Scientist: We have a nanobody and its target, the ribonuclease VapC from Pseudomonadota, each numbered sequentially rather than by an antibody scheme.

Target: MRADAFVDTNILLYAISTAPEEAARKQRAREILAQPDWGLSIQVLQEFYVNATRPPQPAMRHEDAEAAIRQLLLRPVADNNAALLLDALRLKARYQLSYWDAAIVAAAVQLGASVLYSEDLQDGQEIEGVTVVNPFPKA

Starting nanobody: QVQLVESGGGLVQSGDSLRLSCTASGRSLSDFFMGWYRQAPGKRRELVADILGDGRTFYADSVKGRFTISRDNTKDTVYLQMNSLKPEDTAVYYCNAFDIRTMTTYWGKGTQVTVSS

Predicted structure:
């Protein structure tokens, strides 16, 4: 249940994007996902399902999204339990994060990741051994 | 493991048509998001067309109305019909397969398309 890197939800969503303007982010996301040693959390899986199936795009079929989630559950996954909640509350207060951002960071810390790939968190921020990396080029 | 083999490239004149094929071996294509990409000299590899497992298609603006992507899952083959070719379509064309279940990407070795004026 350890992972060297943690991927935030947008990494998964860019990997399946059909928007031509997102082609560069799509390629970069797929490069990250090709590495063997990344993990995620139940929150990331839940957010993936909701956004991947959202019309009009990507509007992934339920069966395909469920199949993807069943395979992703074979990776290191931080559970969404009381321990994660309490870690997230602590990180929220200490680092002045939104709760949902704190929960992502808490999950990365629990998996022992050194890198958290995220578009939305502050690039370069270090939190309890986890470095946030925004892998996408600036516009 | 999947291997992708492109064919159908070549030298053609402006205004001609060409059909590219990409055949998969090792696994059925029915589980993959398939696409065609191209790379001209000195440029980044860019998306040309995607086709989803349910048959929905998406195209780069530069090829809309001229190119058509299709798939035949019984032959494990994806096609790119390229009509009204222009010199700016000159590139190496790559087949791409993405397995959403494993988050794994497969690339073909590419096929050259050259369009002379």

How does the starting design sit?

Colleague: All structures and binding effects here are computed from a modelled interface, not measured. In CDR3, the binder's M103 lies against the target's hydrophobic L12, L33, W38, F48 and L72. CDR2 supplies a salt bridge from D50 to the target's K26, while F33 in CDR1 rests on the target's I16 and M60.

Scientist: What does the binder substitution L52G do in CDR2?

Colleague: It is predicted to be deleterious. Leucine only grazes the target's T18, yet with glycine the complex cannot be placed reliably. Extra loop flexibility may be responsible.

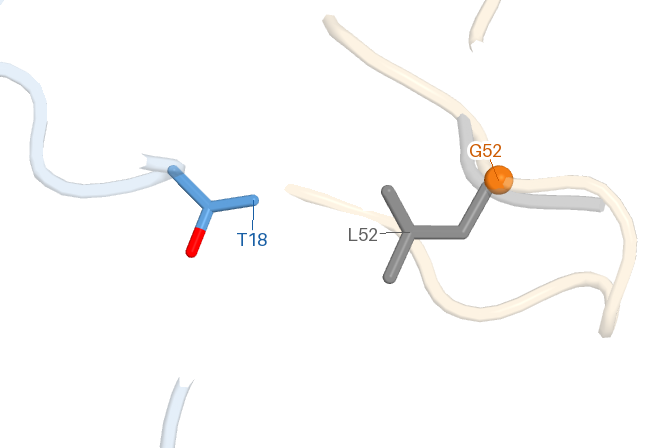
L52G near the target's T18, overlaid on the earlier pose, with the old side chain gray, the new one orange and target residues blue. These views use one predicted model apiece and draw its polar contacts as dashes; the text follows the consensus of the predictions, so the two can differ.

Scientist: And T102S, in CDR3?

Colleague: The prediction is neutral, so the starting design remains the incumbent. Threonine brushes the target's Q71 and serine makes no consistent contact, suggesting that the lost methyl contributes little.

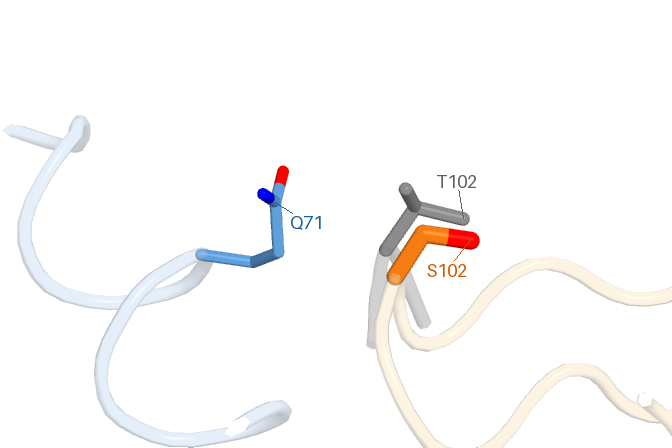
T102S beside the target's Q71.

Scientist: How about F58L, in CDR2?

Colleague: That is predicted to be deleterious. Phenylalanine lies against the target's loop residues T18 and Q57, whereas the leucine design has no dependable pose. Hydrophobicity alone seems insufficient here.

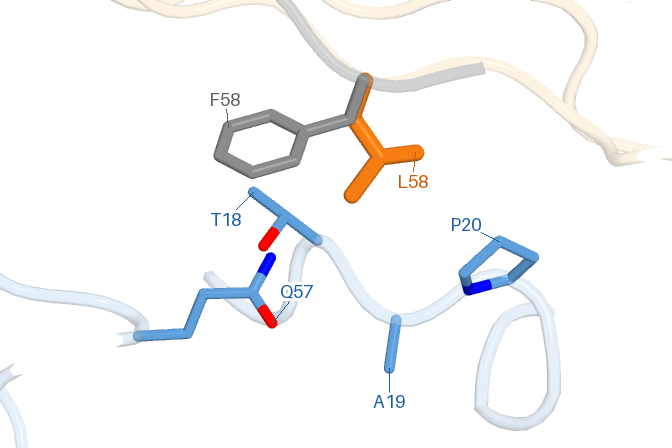
F58L overlaid on the earlier pose, with the target's T18, A19, P20 and Q57.

Scientist: What about F58I with T105D, in CDR3?

Colleague: The pair is predicted to be beneficial and becomes the incumbent. Isoleucine keeps the target's T18 and trades Q57 for P20. Where threonine only skimmed the target's R30, aspartate forms a salt bridge with it. Neighbours shift too, with the binder's L47 reaching the target's A23 and F33 leaving M60. Better shape fit or charge pairing could explain the gain.

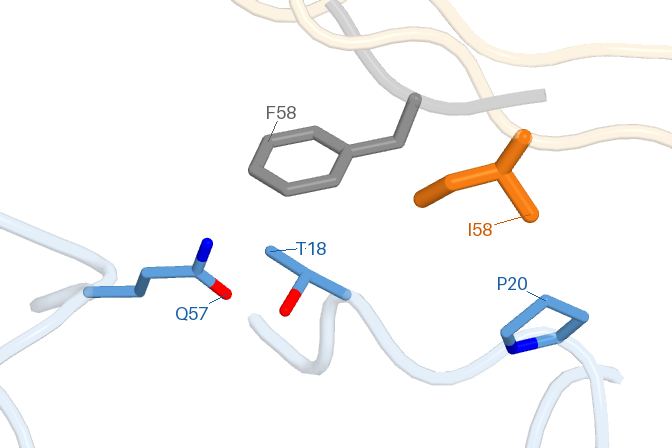
F58I with the target's T18, P20 and Q57.

Scientist: Suppose we add R101Y and M103F, both in CDR3.

Colleague: They are predicted to be beneficial, and both carry forward. Arginine forms a salt bridge with the target's D64 but sits near its like-charged R61. Tyrosine avoids that repulsion, hydrogen-bonds to D64 and lies along the helix at A67 and A68. Methionine touches the target's L12 and I16 in the incumbent, and phenylalanine extends this to A15, L33, F48 and L72. The ring plausibly fills that hydrophobic pocket better, though the credit is shared.

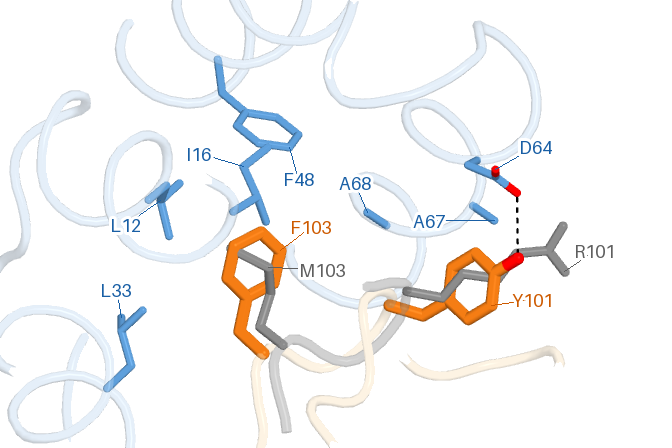
R101Y and M103F with the target's L12, I16, L33, F48, D64, A67 and A68.

Scientist: What happens with L52H?

Colleague: It is predicted to be strongly beneficial, giving a new incumbent. Both side chains lie against the target's T18, so the local contact does not explain it. Elsewhere, the binder's D50 gains a salt bridge to R30, F33 reaches T18, and the L47 backbone hydrogen-bonds to Q27, while N96 and D105 loosen their hold on R30. Histidine may favor a slightly different seating of the nanobody.

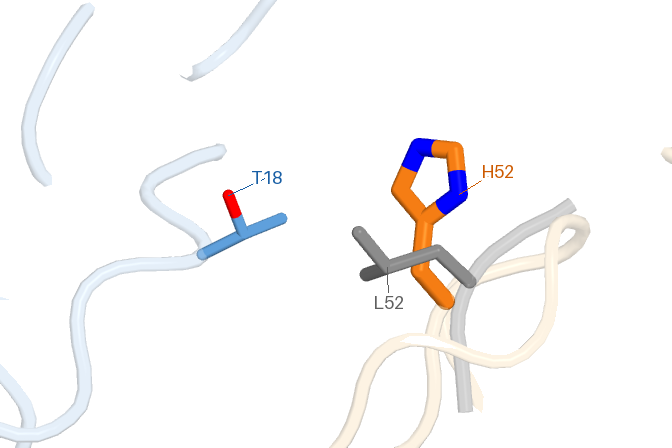
L52H beside the target's T18.

Scientist: And D50G with R56S, both in CDR2?

Colleague: That design is predicted to be strongly deleterious. Aspartate pairs with the target's K26 and R30, and arginine hydrogen-bonds to T18 and the P58 backbone. Glycine has no charge to offer, serine has little reach, and no reliable pose emerges. Either loss could be responsible.

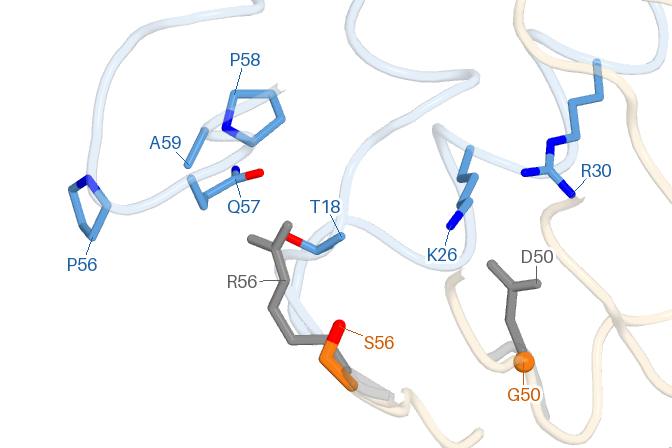
D50G and R56S overlaid on the earlier pose, with target residues including T18, K26, R30 and P58.

Scientist: How does F33A in CDR1 fare with F103M?

Colleague: The predicted effect is deleterious. F33 covers the target's I16, T18 and K26, while alanine only grazes R30. Methionine stays in the pocket and reaches W38, but gives up A15 and L72. The binder's D50 also loses its bridge to R30. Reduced packing is a likely cause, at either site or both.

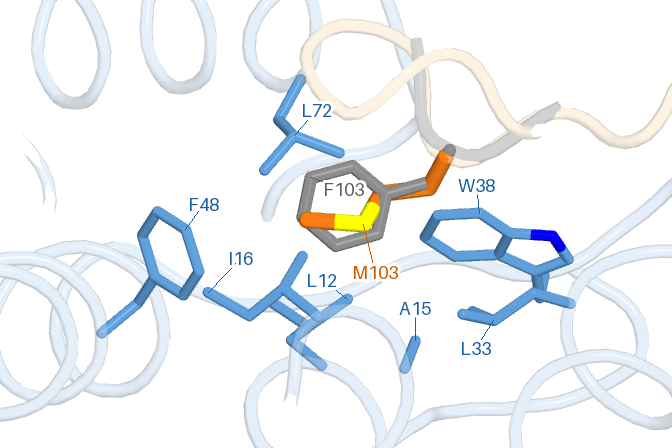
F103M among the target's L12, A15, I16, L33, W38, F48 and L72.

Scientist: What of R56H and I58S?

Colleague: Together they are predicted to be strongly deleterious. Histidine keeps none of arginine's contacts with the target's T18 and P58. Isoleucine spans T18, A19, P20 and A23, whereas small, polar serine just skims T18 and P20. The binder's F33 loses T18 and D50 loses R30, suggesting that the loosening spreads.

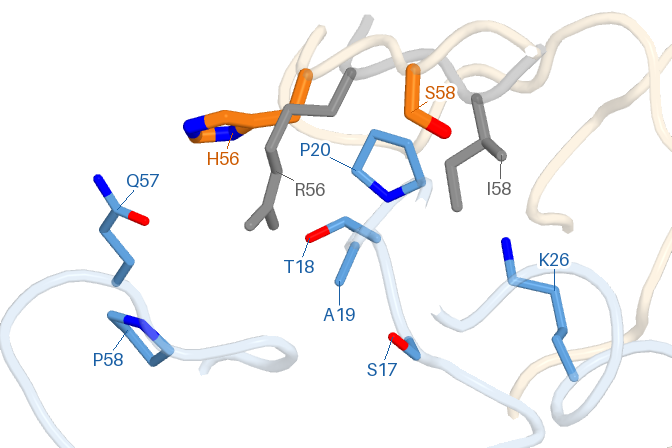
R56H and I58S with target residues including T18, A19, P20 and P58.

Scientist: And D50T with Y101F?

Colleague: This also is predicted to be strongly deleterious. Neutral threonine loses both salt bridges and hardly reaches the target's K26. Phenylalanine preserves the packing on D64, A67 and A68, but lacks the hydroxyl that bonds to D64. The binder's N96 regains a hydrogen bond to R30, apparently too little to offset the polar losses at two sites.

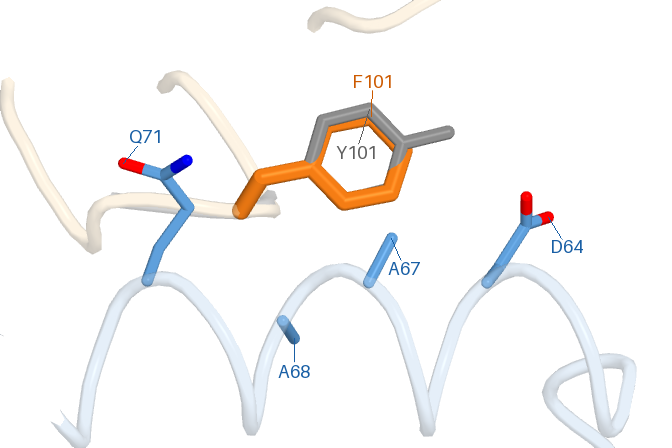
Y101F with the target's D64, A67, A68 and Q71.

Scientist: What does D105Y do alone?

Colleague: It is predicted to be deleterious. Aspartate is by now only marginally in contact with the target's R30, while tyrosine lies against R30 and A34, and other binder residues gain contacts too. Those additions do not explain the decline. Perhaps a negative charge near R30 helps even without a steady salt bridge.

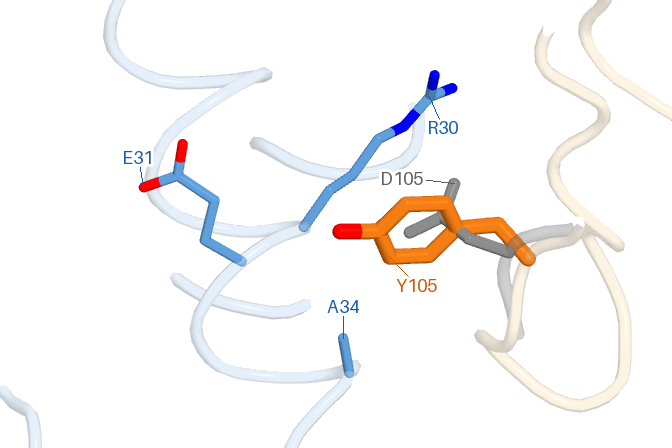
D105Y with the target's R30, E31 and A34.

Scientist: How about L29F in CDR1 with I100M in CDR3?

Colleague: A beneficial effect is predicted, and this design becomes the incumbent. Neither residue at 29 contacts the target consistently, so any effect there is presumably indirect. Isoleucine touches the target's M60, and the longer, flexible methionine reaches D64 as well. The binder's L47 also gains packing on Q27. The two substitutions' contributions cannot be separated.

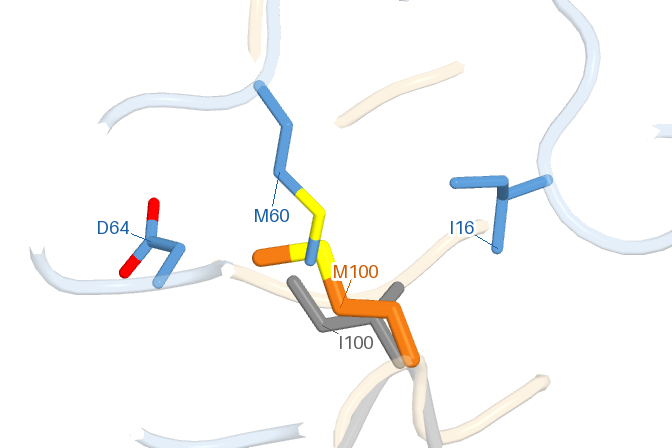
I100M with the target's I16, M60 and D64.

Scientist: What about D50E and I58L?

Colleague: Although conservative, they are predicted to be deleterious. Glutamate retains the salt bridges to the target's K26 and R30. Leucine touches only P20, where isoleucine covers T18, P20, A23 and K26. Given the earlier F58L result, I suspect leucine's shape, but the longer acid may also disturb the fit.

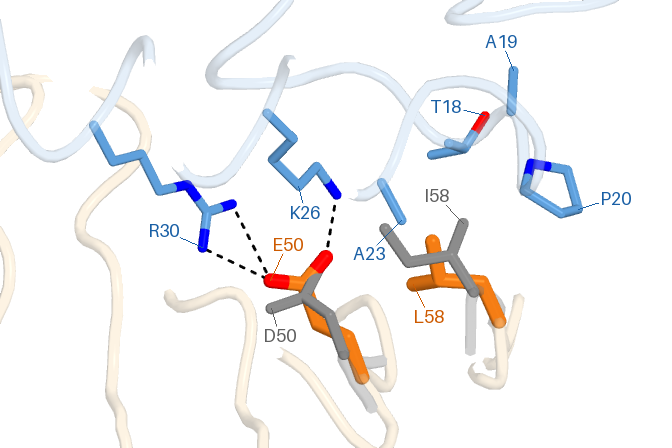
D50E and I58L with target residues including T18, P20, A23, K26 and R30.

Scientist: And H52Y with I58Y?

Colleague: The prediction is strongly deleterious. Y52 keeps histidine's contact with the target's T18 and adds a hydrogen bond to K26. Y58 holds P20 and A23 but loses T18 and K26. The binder's F33 loses those two as well, and L47 leaves A23. Two bulky rings may crowd this surface and displace their neighbours.

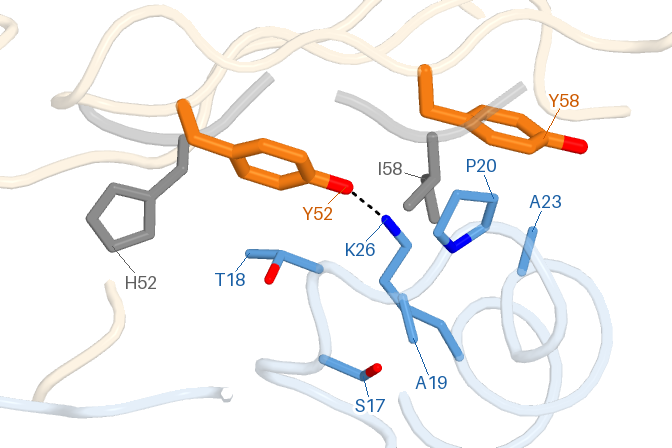
H52Y and I58Y with target residues including T18, P20, A23 and K26.

Scientist: What happens with F33W and F103M?

Colleague: They are predicted to be deleterious. Tryptophan keeps the target's I16 but exchanges T18 and K26 for M60. Methionine retains only I16 and F48 in the pocket. The binder's H52 and R56 gain hydrogen bonds to the target's backbone, but D50 loses R30. The nanobody seems to shift, and either substitution could be the cause.

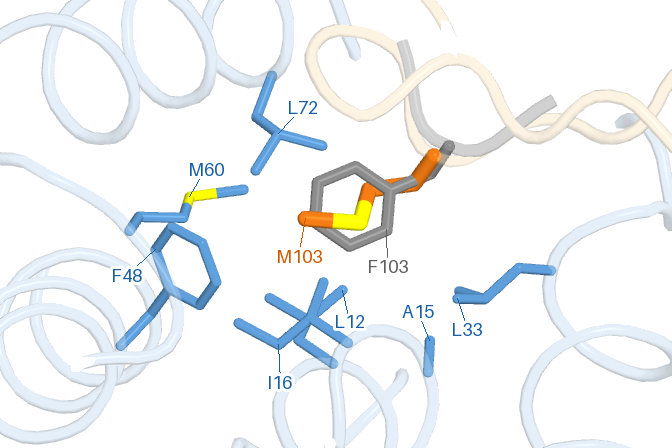
F103M with target residues including L12, I16, L33, F48 and L72.

Scientist: Which design comes out best overall?

Colleague: The one carrying L29F, L52H, F58I, I100M, R101Y, M103F and T105D. Its interface is modelled with confidence, and it is predicted to bind far better than the start.

Final nanobody: QVQLVESGGGLVQSGDSLRLSCTASGRSFSDFFMGWYRQAPGKRRELVADIHGDGRTIYADSVKGRFTISRDNTKDTVYLQMNSLKPEDTAVYYCNAFDMYTFTDYWGKGTQVTVSS

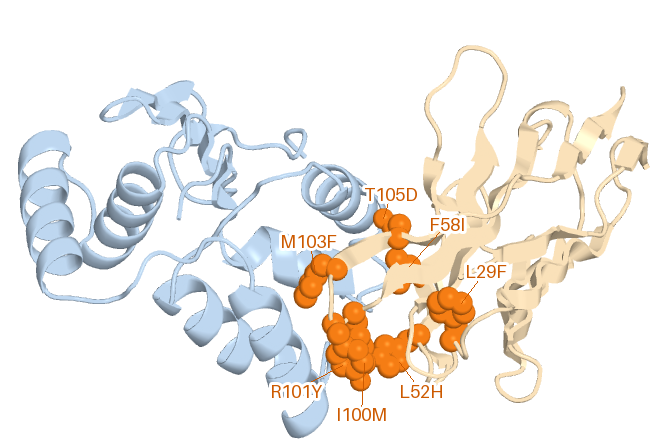
The whole final complex, with the target pale blue, the binder pale orange and side chains that differ from the start as orange spheres.

Scientist: So what does this target want from a binder?

Colleague: The predictions favor hydrophobic packing flanked by matched polar groups, though many preferences rest on paired substitutions. In CDR3, that means phenylalanine at 103 for the pocket around the target's L12, I16, L33, F48 and L72, tyrosine at 101 to bond with D64, and methionine at 100 against M60. The target's basic K26 and R30 suit aspartate at 50, with another nearby at 105.

Around the target's T18 loop, the binder does best with F33, I58, the long hydrogen-bond donor R56 and especially H52, the clearest single gain. The framework contributes too, with R44 pairing with the target's E31 and L47 resting on A23 and Q27. Position 102 tolerates serine.

The predictions argue against removing the acids at 50 or 105, shortening 56, glycine at 52, leucine or serine at 58, tyrosines at both 52 and 58, and resizing 33 while returning 103 to methionine. An added contact is no guarantee of better predicted binding, particularly when neighbours lose theirs.